Biochemist: The target is an SCP domain-containing protein: MSRQWARRVLGVVLLASAPAIMGASDFTGRFEQRVLAAHNRERSALGIAPLRWDPALAASARLWAAHLSASGRFEHAPERADEPQGENLWAGTRGYYGLEAMVDGWVREKRYFRPGTFPHNSTTGRVEDVGHYTQLVWRETRRVGCALASGTREDVLVCRYSEAGNYIGERPF

The starting nanobody, numbered sequentially like the target, is: QLQLVESGGGLVQAGGSMRLSCAASRNIDSLTVGWHRQAPGKQRELVAKIFGDSTKYADSVKGRFTISRDNTKNTVYLQMNSLKVEDTAVYYCAAQELRGLLGYWGQGTQVTVSS

Folding the sequences together gives this model.
């Protein structure tokens, strides 16, 4: 045992970096698929056409998620004059929630939802109590793109939607 | 607070044209503005909406109606051509900040299309 194969230190060090265990493409693919599936599970239950993933919406969601994470603020992005995009935001304790649980936070607003013309869809009298759900199930919305950012204390999920939902005087479905 | 004032309604013969105006009390560049109508005994329905250069129309008015905006006048227009008796309704202007969930309505203007 003259030559120490103990130089296998490099091989072991590989594993120390393995929590990026989700190579960028694997993470992106699983992220997209999981978030999209969570949206489309509820839409399918209602008989509404599934959303498709939109990389441009995801890129714009990423910019805003990074902003929220860096600033510590929790607020919608300003409207842009080029094209309306719907937006759902979620924030919670870092590492405590999976992607499905984050989206379920929006789906659970269903318990206050009543059919009708937006913004009159809440049994609580407050449209804010159902506004994530109405966007999630908005019939005319076709595309979604999302991004997750992790800050010091919170995870932040941003989803962008096109066509935008939550128009007053229109029905979610 | 945003105020919306519709004008341009009235009586018109079938096949005629009419232009509605919605004047806003402040800048509308970042708002979605729409025209809705309510015929007697019917629910209010979307006719057309505009945000920036993006427009959408109800199927019943496609090719006949055109929504447009003049941001220098804070005004949105609905040009209605080839009018039909079934276009008879009160027409309402609505504007909103989608992400803030705030919405505003005008008082409405009557459009009556006679045969």
């Amino acid at each position: 045992m003259s030559r120490q194969w103990a130089r296998r230190v490099l091989g072991v060090v590989l594993l120390a970096s393995a929590p990026a265990i989700m190579g960028a493409s694997d993470f992106t693919g699983r992220f997209e698929q999981r978030v999209l599936a969570a949206h489309n599970r509820e839409r399918s239950a209602l008989g509404i056409a599934p959303l498709r993933w939109d990389p441009a919406l995801a890129a714009s969601a990423r910019l805003w998620a990074a902003h929220l994470s860096a600033s510590g603020r929790f607020e919608h992005a300003p409207e842009r004059a080029d094209e309306p995009q719907g937006e759902n935001l979620w924030a919670g304790t870092r590492g405590y929630y999976g992607l499905e649980a984050m989206v379920d936070g929006w789906v659970r607003e269903k318990r206050y939802f009543r059919p009708g013309t937006f913004p009159h869809n809440s049994t609580t009298g407050r449209v804010e109590d159902v506004g994530h759900y109405t966007q999630l199930v908005w019939r005319e919305t076709r595309r979604v793109g999302c991004a997750l950012a992790s800050g010091t204390r919170e995870d932040v999920l941003v989803c962008r939607y096109s066509e935008a939902g939550n128009y007053i005087g229109e029905r979610p479905f | 607070q945003l105020q919306l004032v519709e004008s341009g309604g009235g009586l018109v013969q079938a096949g005629g044209s009419m232009r509605l105006s919605c004047a806003a009390s402040r800048n509308i560049d970042s708002l979605t503005v729409g025209w809705h109508r309510q015929a007697p005994g019917k629910q209010r329905e979307l006719v057309a909406k505009i945000f920036g250069d993006s427009t959408k129309y109800a199927d019943s008015v496609k090719g006949r109606f055109t929504i447009s905006r003049d941001n220098t006048k804070n005004t949105v227009y609905l040009q209605m051509n080839s009018l039909k008796v079934e276009d008879t309704a009160v027409y309402y202007c609505a504007a909103q900040e989608l992400r803030g969930l705030l919405g505003y309505w005008g008082q409405g203007t009557q459009v009556t299309v006679s045969s």

Every structure and binding effect here is a computational prediction, not a measurement.

In the binder's CDR3, L98 rests on target E79, P84 and Y167, and L101 on target F118, V127, E128 and N166. Would you call L98F+L101I a stronger or weaker binder?

Structural biologist: Much weaker, by prediction. No reliable bound arrangement emerges. Both side chains stay hydrophobic, so shape may matter at one or both sites.

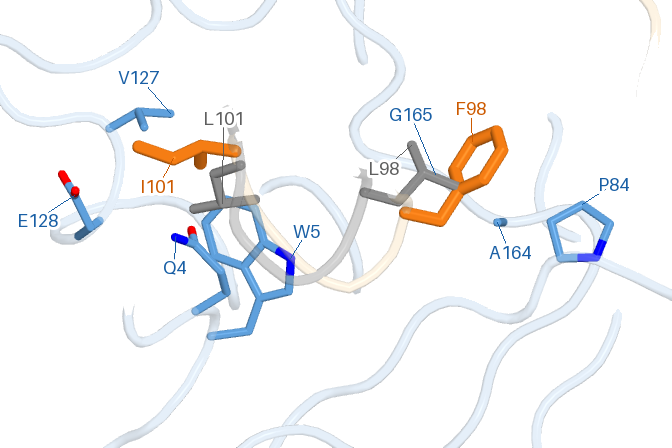
L98F+L101I near target P84, V127 and E128, with old side chains gray, new ones orange and target residues blue. Dashes in these pictures mark polar contacts in a single prediction; the text counts only contacts that most of the models share.

Biochemist: In CDR2, F51 lies against target R80, A81 and P84, while K56 forms a salt bridge with target E140. Would F51M+K56H disrupt binding?

Structural biologist: No, predicted binding looks undisturbed, and the starting design remains the baseline. M51 touches target P84 and Y167, while H56 makes no lasting contact, suggesting the bridge is dispensable.

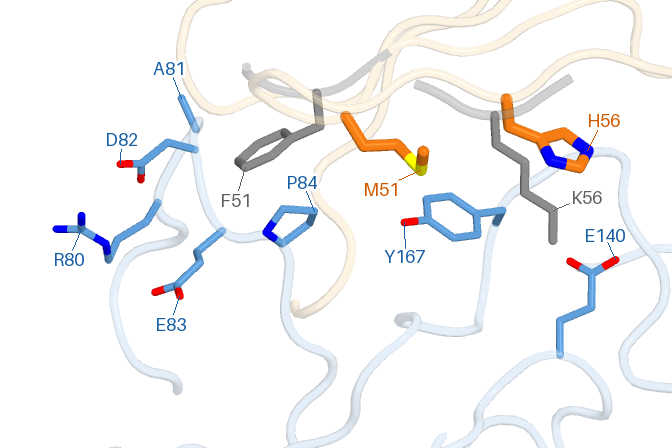
F51M+K56H near target P84, E140 and Y167.

Biochemist: Does F51S+K56T, removing that same ring and charge, strengthen or weaken the complex?

Structural biologist: It does neither in the model, so the baseline stays. Binder S51 and G52 hydrogen-bond to the backbone of target A81, and T56 has no steady partner. Those polar contacts may offset the lost packing.

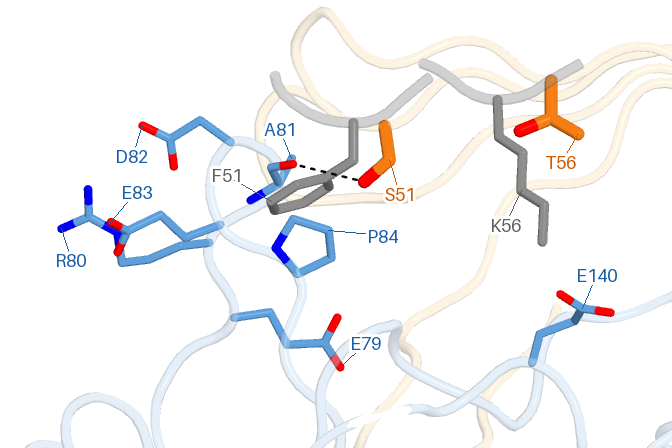
F51S+K56T near target A81, P84 and E140.

Biochemist: Binder K49 touches target Y167 and pairs with E170. Binder R99 forms salt bridges with target E79 and E87 and hydrogen-bonds to the backbone of A77, P78 and Q85. Is K49Q+R99Q stronger or weaker?

Structural biologist: Far weaker, the prediction says, with no convincing placement on the target. Losing two positive charges that face glutamates could be responsible, but I cannot separate the replacements.

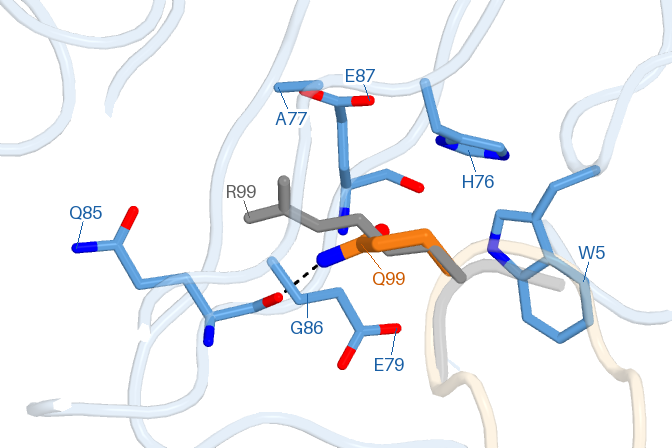
R99Q near target H76, E79 and E87.

Biochemist: Binder A95 grazes target I168, Q96 hydrogen-bonds to the target backbone at N166 and I168, and L98 sits on target E79, P84 and Y167. Would A95V+Q96R+L98I disrupt binding?

Structural biologist: Yes, predicted binding is severely disrupted. There is no trustworthy complex to inspect. Arginine may be unable to reproduce the glutamine amide's backbone bonds, or the two beta-branched residues may distort CDR3.

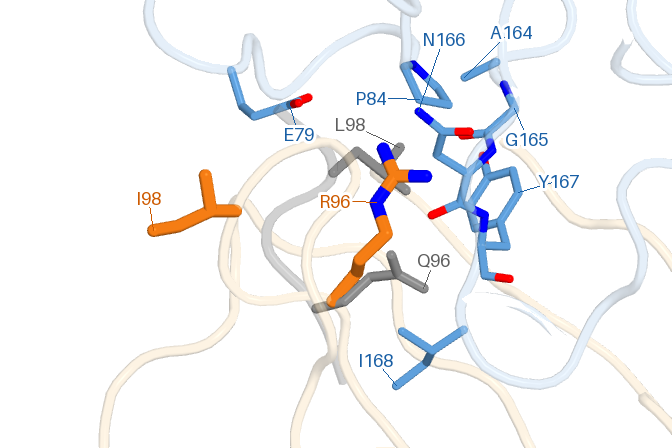
L98I+Q96R, overlaid on the baseline pose, near target P84, N166, Y167 and I168.

Biochemist: K49F+R99S also replaces the binder's partners for target E170, E79 and E87. Does it strengthen or weaken the complex?

Structural biologist: It weakens the computed complex greatly, leaving its geometry uncertain. Neither phenylalanine nor serine can form a salt bridge, which again suggests that at least one of the original side chains matters.

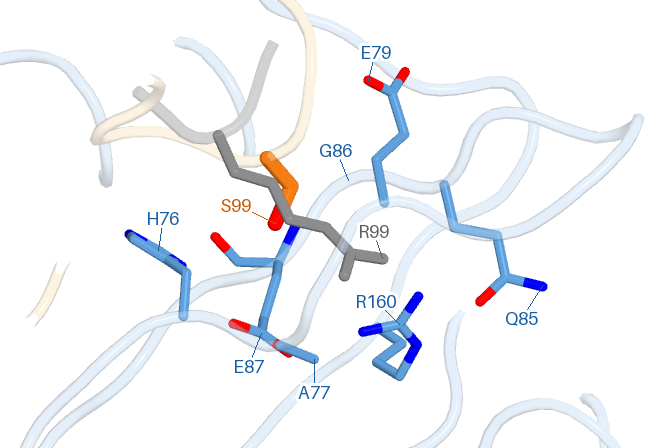
R99S near target E79, E87 and R160.

Biochemist: Back to the binder's leucines, L98 on target P84 and Y167, and L101 on target F118 and V127. Would L98Y+L101V bind more strongly or more weakly?

Structural biologist: Much more weakly, as modelled, and without a settled binding mode. An aromatic at 98 combined with a beta-branched residue at 101 again seems a poor fit.

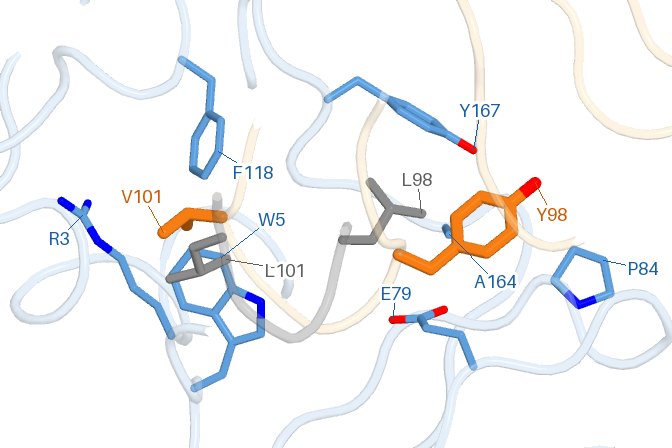
L98Y+L101V near target P84, F118 and Y167.

Biochemist: T32 in CDR1 leans on target Y167, and G103 in CDR3 hardly reaches target I168. Would T32V+G103T disrupt binding?

Structural biologist: No, it enhances predicted binding and becomes the baseline. V32 keeps the contact with target Y167, T103 and framework H36 now meet target I168, and binder K56 gains a salt bridge to target E170. Better coverage of the hydrophobic Y167 and I168 patch is a plausible reason, though neither replacement is tested alone.

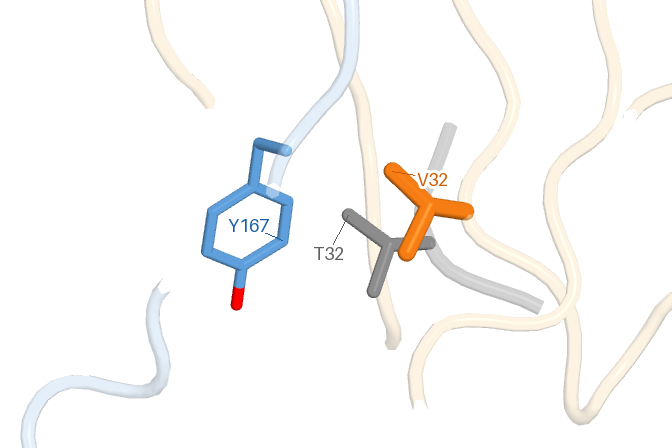
T32V beside target Y167.

Biochemist: Binder S30 and E97 only brush target E79, while F51 covers target A81 and P84. Does S30F+F51R+E97Q strengthen or weaken the complex?

Structural biologist: It weakens it sharply in the prediction. F30 spreads over target E79, R80 and A81, Q97 reaches target E79, and R51 retains only target P84. Binder R99 loses its hydrogen bond to target A77. With packing also gained, the contacts don't explain so large a drop.

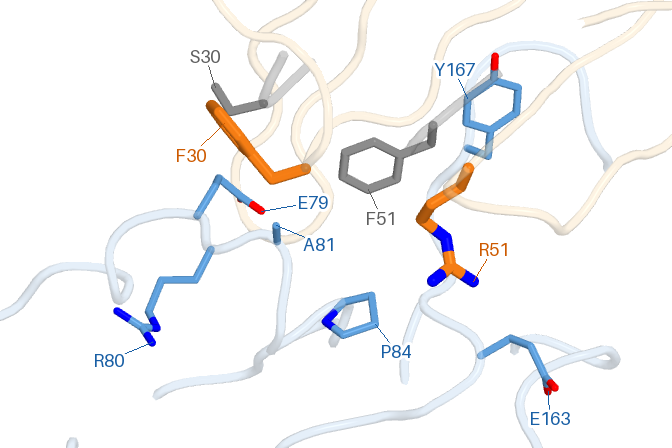
F51R+S30F near target E79, R80, A81 and P84.

Biochemist: Binder K49 bridges to target E170 beside Y167, and G52 skims target A81. Is K49L+G52Y a stronger or weaker binder?

Structural biologist: It is expected to be much weaker. L49 touches target Y167 and E170 without the salt bridge. Y52 hydrogen-bonds to the target backbone at R80 and A81, while binder F51 loses hold of A81. The cost may come from putting a nonpolar group against a glutamate, or from crowding CDR2.

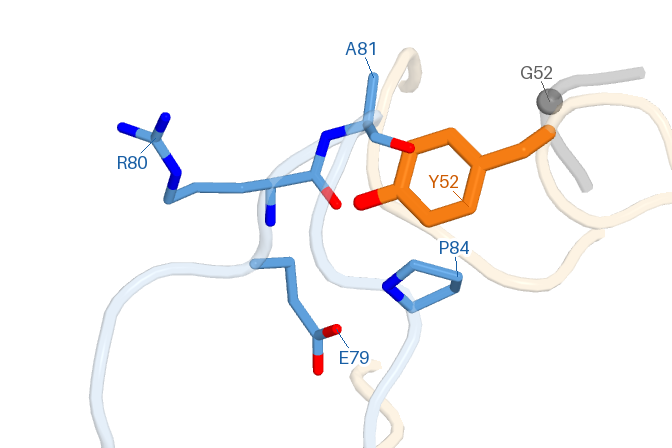
G52Y near target R80, A81 and P84.

Biochemist: Binder R99 lies against target H76, E79 and E87, but also near the positive R160. Binder G100 scarcely contacts target E79. Would R99N+G100S disrupt binding?

Structural biologist: No, computed binding improves, and this mutant is the new baseline. N99 hydrogen-bonds to target E79 and the backbone of Q85 and E87, while its own backbone bonds to H76 and E79. S100 just grazes target H76. The pair may preserve a polar network while easing repulsion from R160.

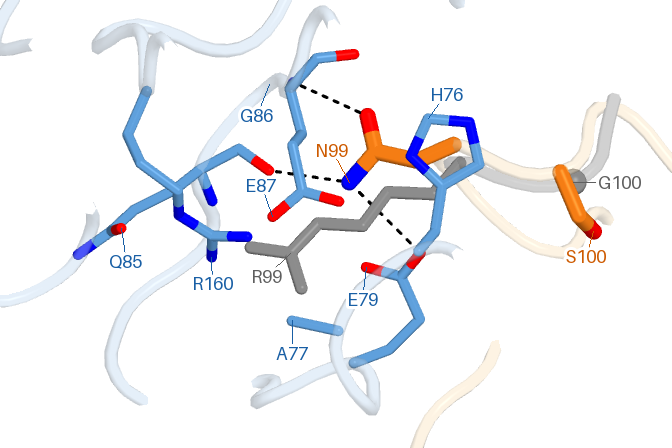
R99N+G100S near target H76, E79, Q85, E87 and R160.

Biochemist: Binder A94 brushes target I168, E97 has no stable partner, and N99 holds that network. Does A94I+E97R+N99K strengthen or weaken the complex?

Structural biologist: It weakens the modelled complex. I94 adds no real contact, R97 touches target E79, and K99 forms a salt bridge with E79 but lacks asparagine's bonds to the Q85 and E87 backbone. Framework W105 also leaves target I168. These losses may outweigh the bridge, but no single replacement can be blamed.

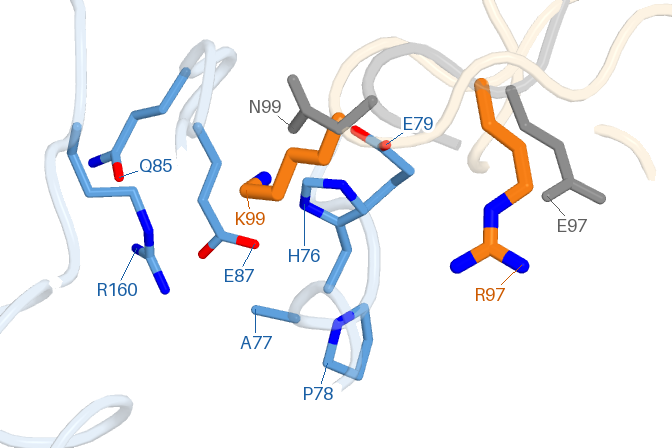
N99K+E97R near target E79, Q85 and E87.

Biochemist: Binder V32 meets target Y167, F51 meets target A81 and P84, and L101 meets target F118 and V127. Would you call V32I+F51M+L101Y stronger or weaker?

Structural biologist: Weaker, by prediction. I32 keeps its partner, M51 keeps only target P84, and Y101 adds a hydrogen bond to target N166. However, binder L98 slips off target Y167 and N99 loses a bond to target E79. Extra bulk at 32 or 101 may nudge CDR3 out of position.

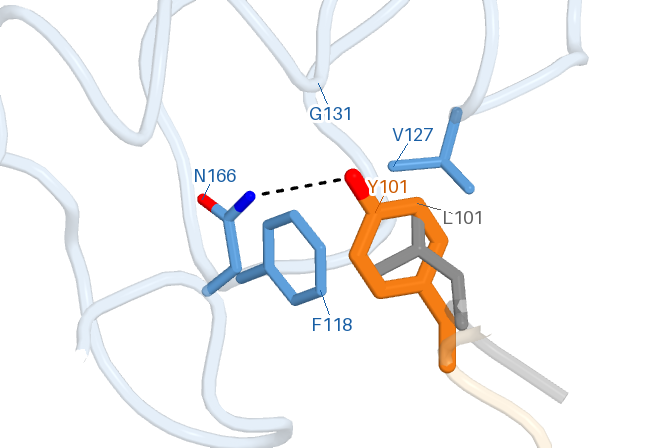
L101Y near target F118, V127 and N166.

Biochemist: Binder G52 is barely in reach of target A81, and Q96 grips the target backbone at N166 and I168. Would G52W+Q96A disrupt binding?

Structural biologist: Yes, drastically in the prediction, which offers no dependable structure. Alanine cannot make glutamine's side-chain hydrogen bonds, and tryptophan may not fit where glycine sits. Either could account for it.

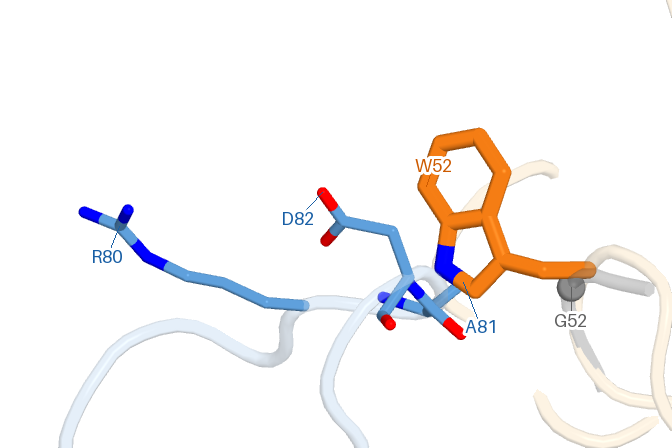
G52W, overlaid on the baseline pose, near target R80, A81 and D82.

Biochemist: In CDR1, D29 and S30 make glancing contact with target A81 and E79, respectively. Binder N99 bonds to target H76, E79, Q85 and E87. Does D29Y+S30N+N99K strengthen or weaken the complex?

Structural biologist: It strengthens the predicted complex and becomes the baseline. Y29 rests on target A81, while N30 lies along target E79 and R80 and hydrogen-bonds to the A81 backbone. K99 pairs with target E79 and bonds to the Q85 backbone. Since N99K also appears in a mutant predicted to be weaker, its company seems to matter, here perhaps the added CDR1 grip.

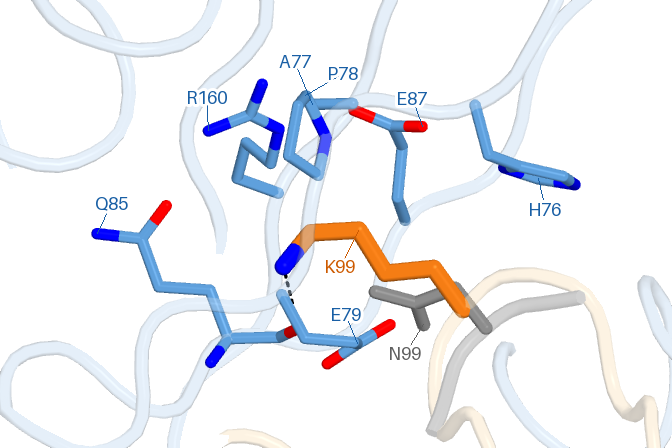
N99K near target H76, E79, Q85 and E87.

Biochemist: Binder N30 now holds target A81, K49 pairs with target E170, and K99 with target E79. Is N30L+K49Y+K99N stronger or weaker?

Structural biologist: Far weaker, as computed, with no credible docked arrangement. An earlier baseline accommodates asparagine at 99, so I suspect the loss of K49's salt bridge or N30's hydrogen bond.

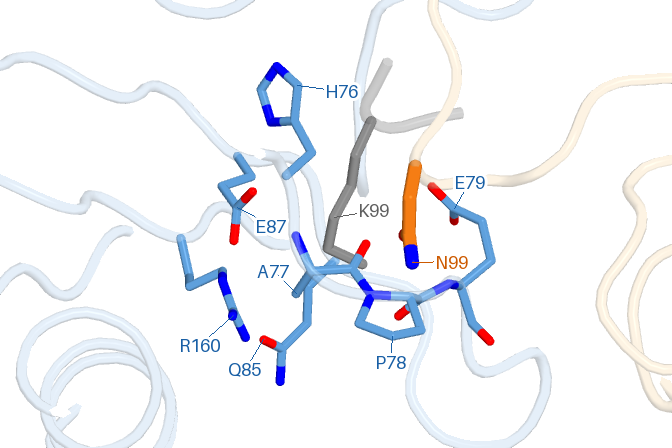
K99N, overlaid on the baseline pose, near target H76, E79 and E87.

Biochemist: Binder F51 covers target A81 and P84, and L101 sits against target F118 and N166. Would F51R+L101P disrupt binding?

Structural biologist: Yes, modelled binding suffers. R51 gains a salt bridge to target E163 and a hydrogen bond to Y167, but binder K56 loses its bridge to target E170. P101 contacts target Q4, W5 and E128 instead of F118, so proline may redirect the loop from its hydrophobic seat.

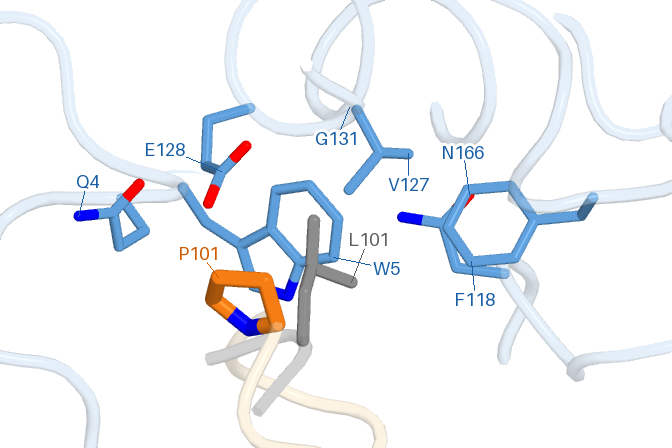
L101P near target Q4, W5, F118 and E128.

Biochemist: Binder Y29 lies on target A81, which G52 only skims. Does Y29Q+G52R strengthen or weaken the complex?

Structural biologist: It weakens it, according to the prediction. R52 hydrogen-bonds to the backbone of target A81, but Q29 hardly reaches that residue, and binder N30 and F51 lose their hydrogen bond and packing there, respectively. Arginine may be displacing its neighbours, or the tyrosine ring may be missed.

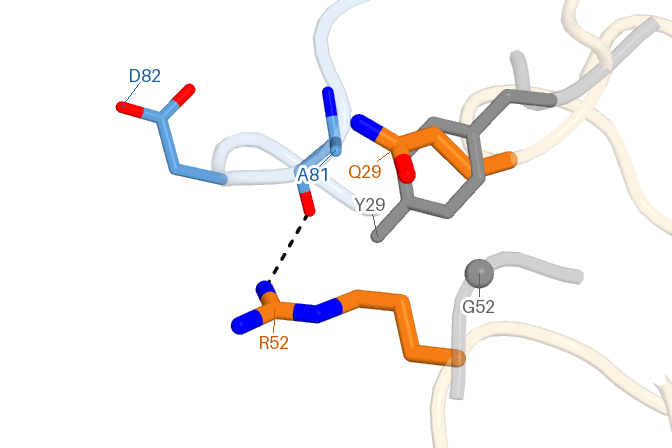
G52R+Y29Q near target A81 and D82.

Biochemist: Which design comes out best overall?

Structural biologist: The one carrying D29Y+S30N+T32V+R99K+G100S+G103T. It is predicted to bind far better than the start, with a confidently modelled interface. Its sequence is: QLQLVESGGGLVQAGGSMRLSCAASRNIYNLVVGWHRQAPGKQRELVAKIFGDSTKYADSVKGRFTISRDNTKNTVYLQMNSLKVEDTAVYYCAAQELKSLLTYWGQGTQVTVSS

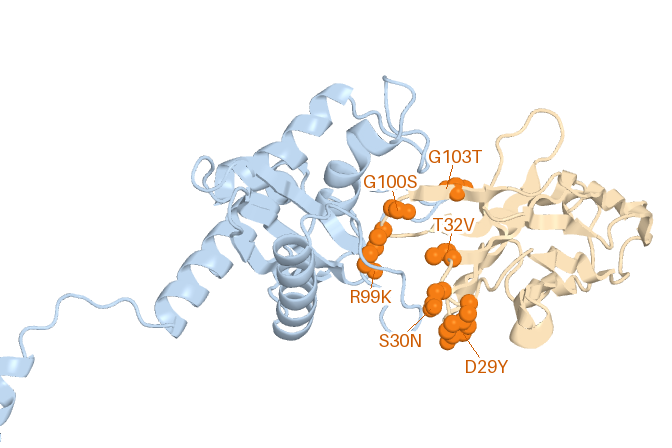
The final complex, with the target pale blue, the binder pale orange and side chains that differ from the start as orange spheres.

Biochemist: What does this target want from a binder?

Structural biologist: The predictions favor gripping two target loops. Along target N166 to E170, they favor binder Q96 for backbone hydrogen bonds, K49 opposite the glutamate, and compact V32 and T103 against target Y167 and I168.

Along target H76 to E87, they favor a hydrogen-bonding side chain at binder 99, where lysine and asparagine both appear in improved designs, plus aromatic Y29 and polar N30 around target A81. Binder leucines at 98 and 101 supply hydrophobic contact with target Y167 and F118.

Binder positions 51 and 56 tolerate some variety, although both mutants with arginine at 51 fare worse. The predictions also disfavor mutants that remove K49 or Q96, reshape those leucines, or put bulk at G52. Because replacements always come in groups, each of these preferences is an inference.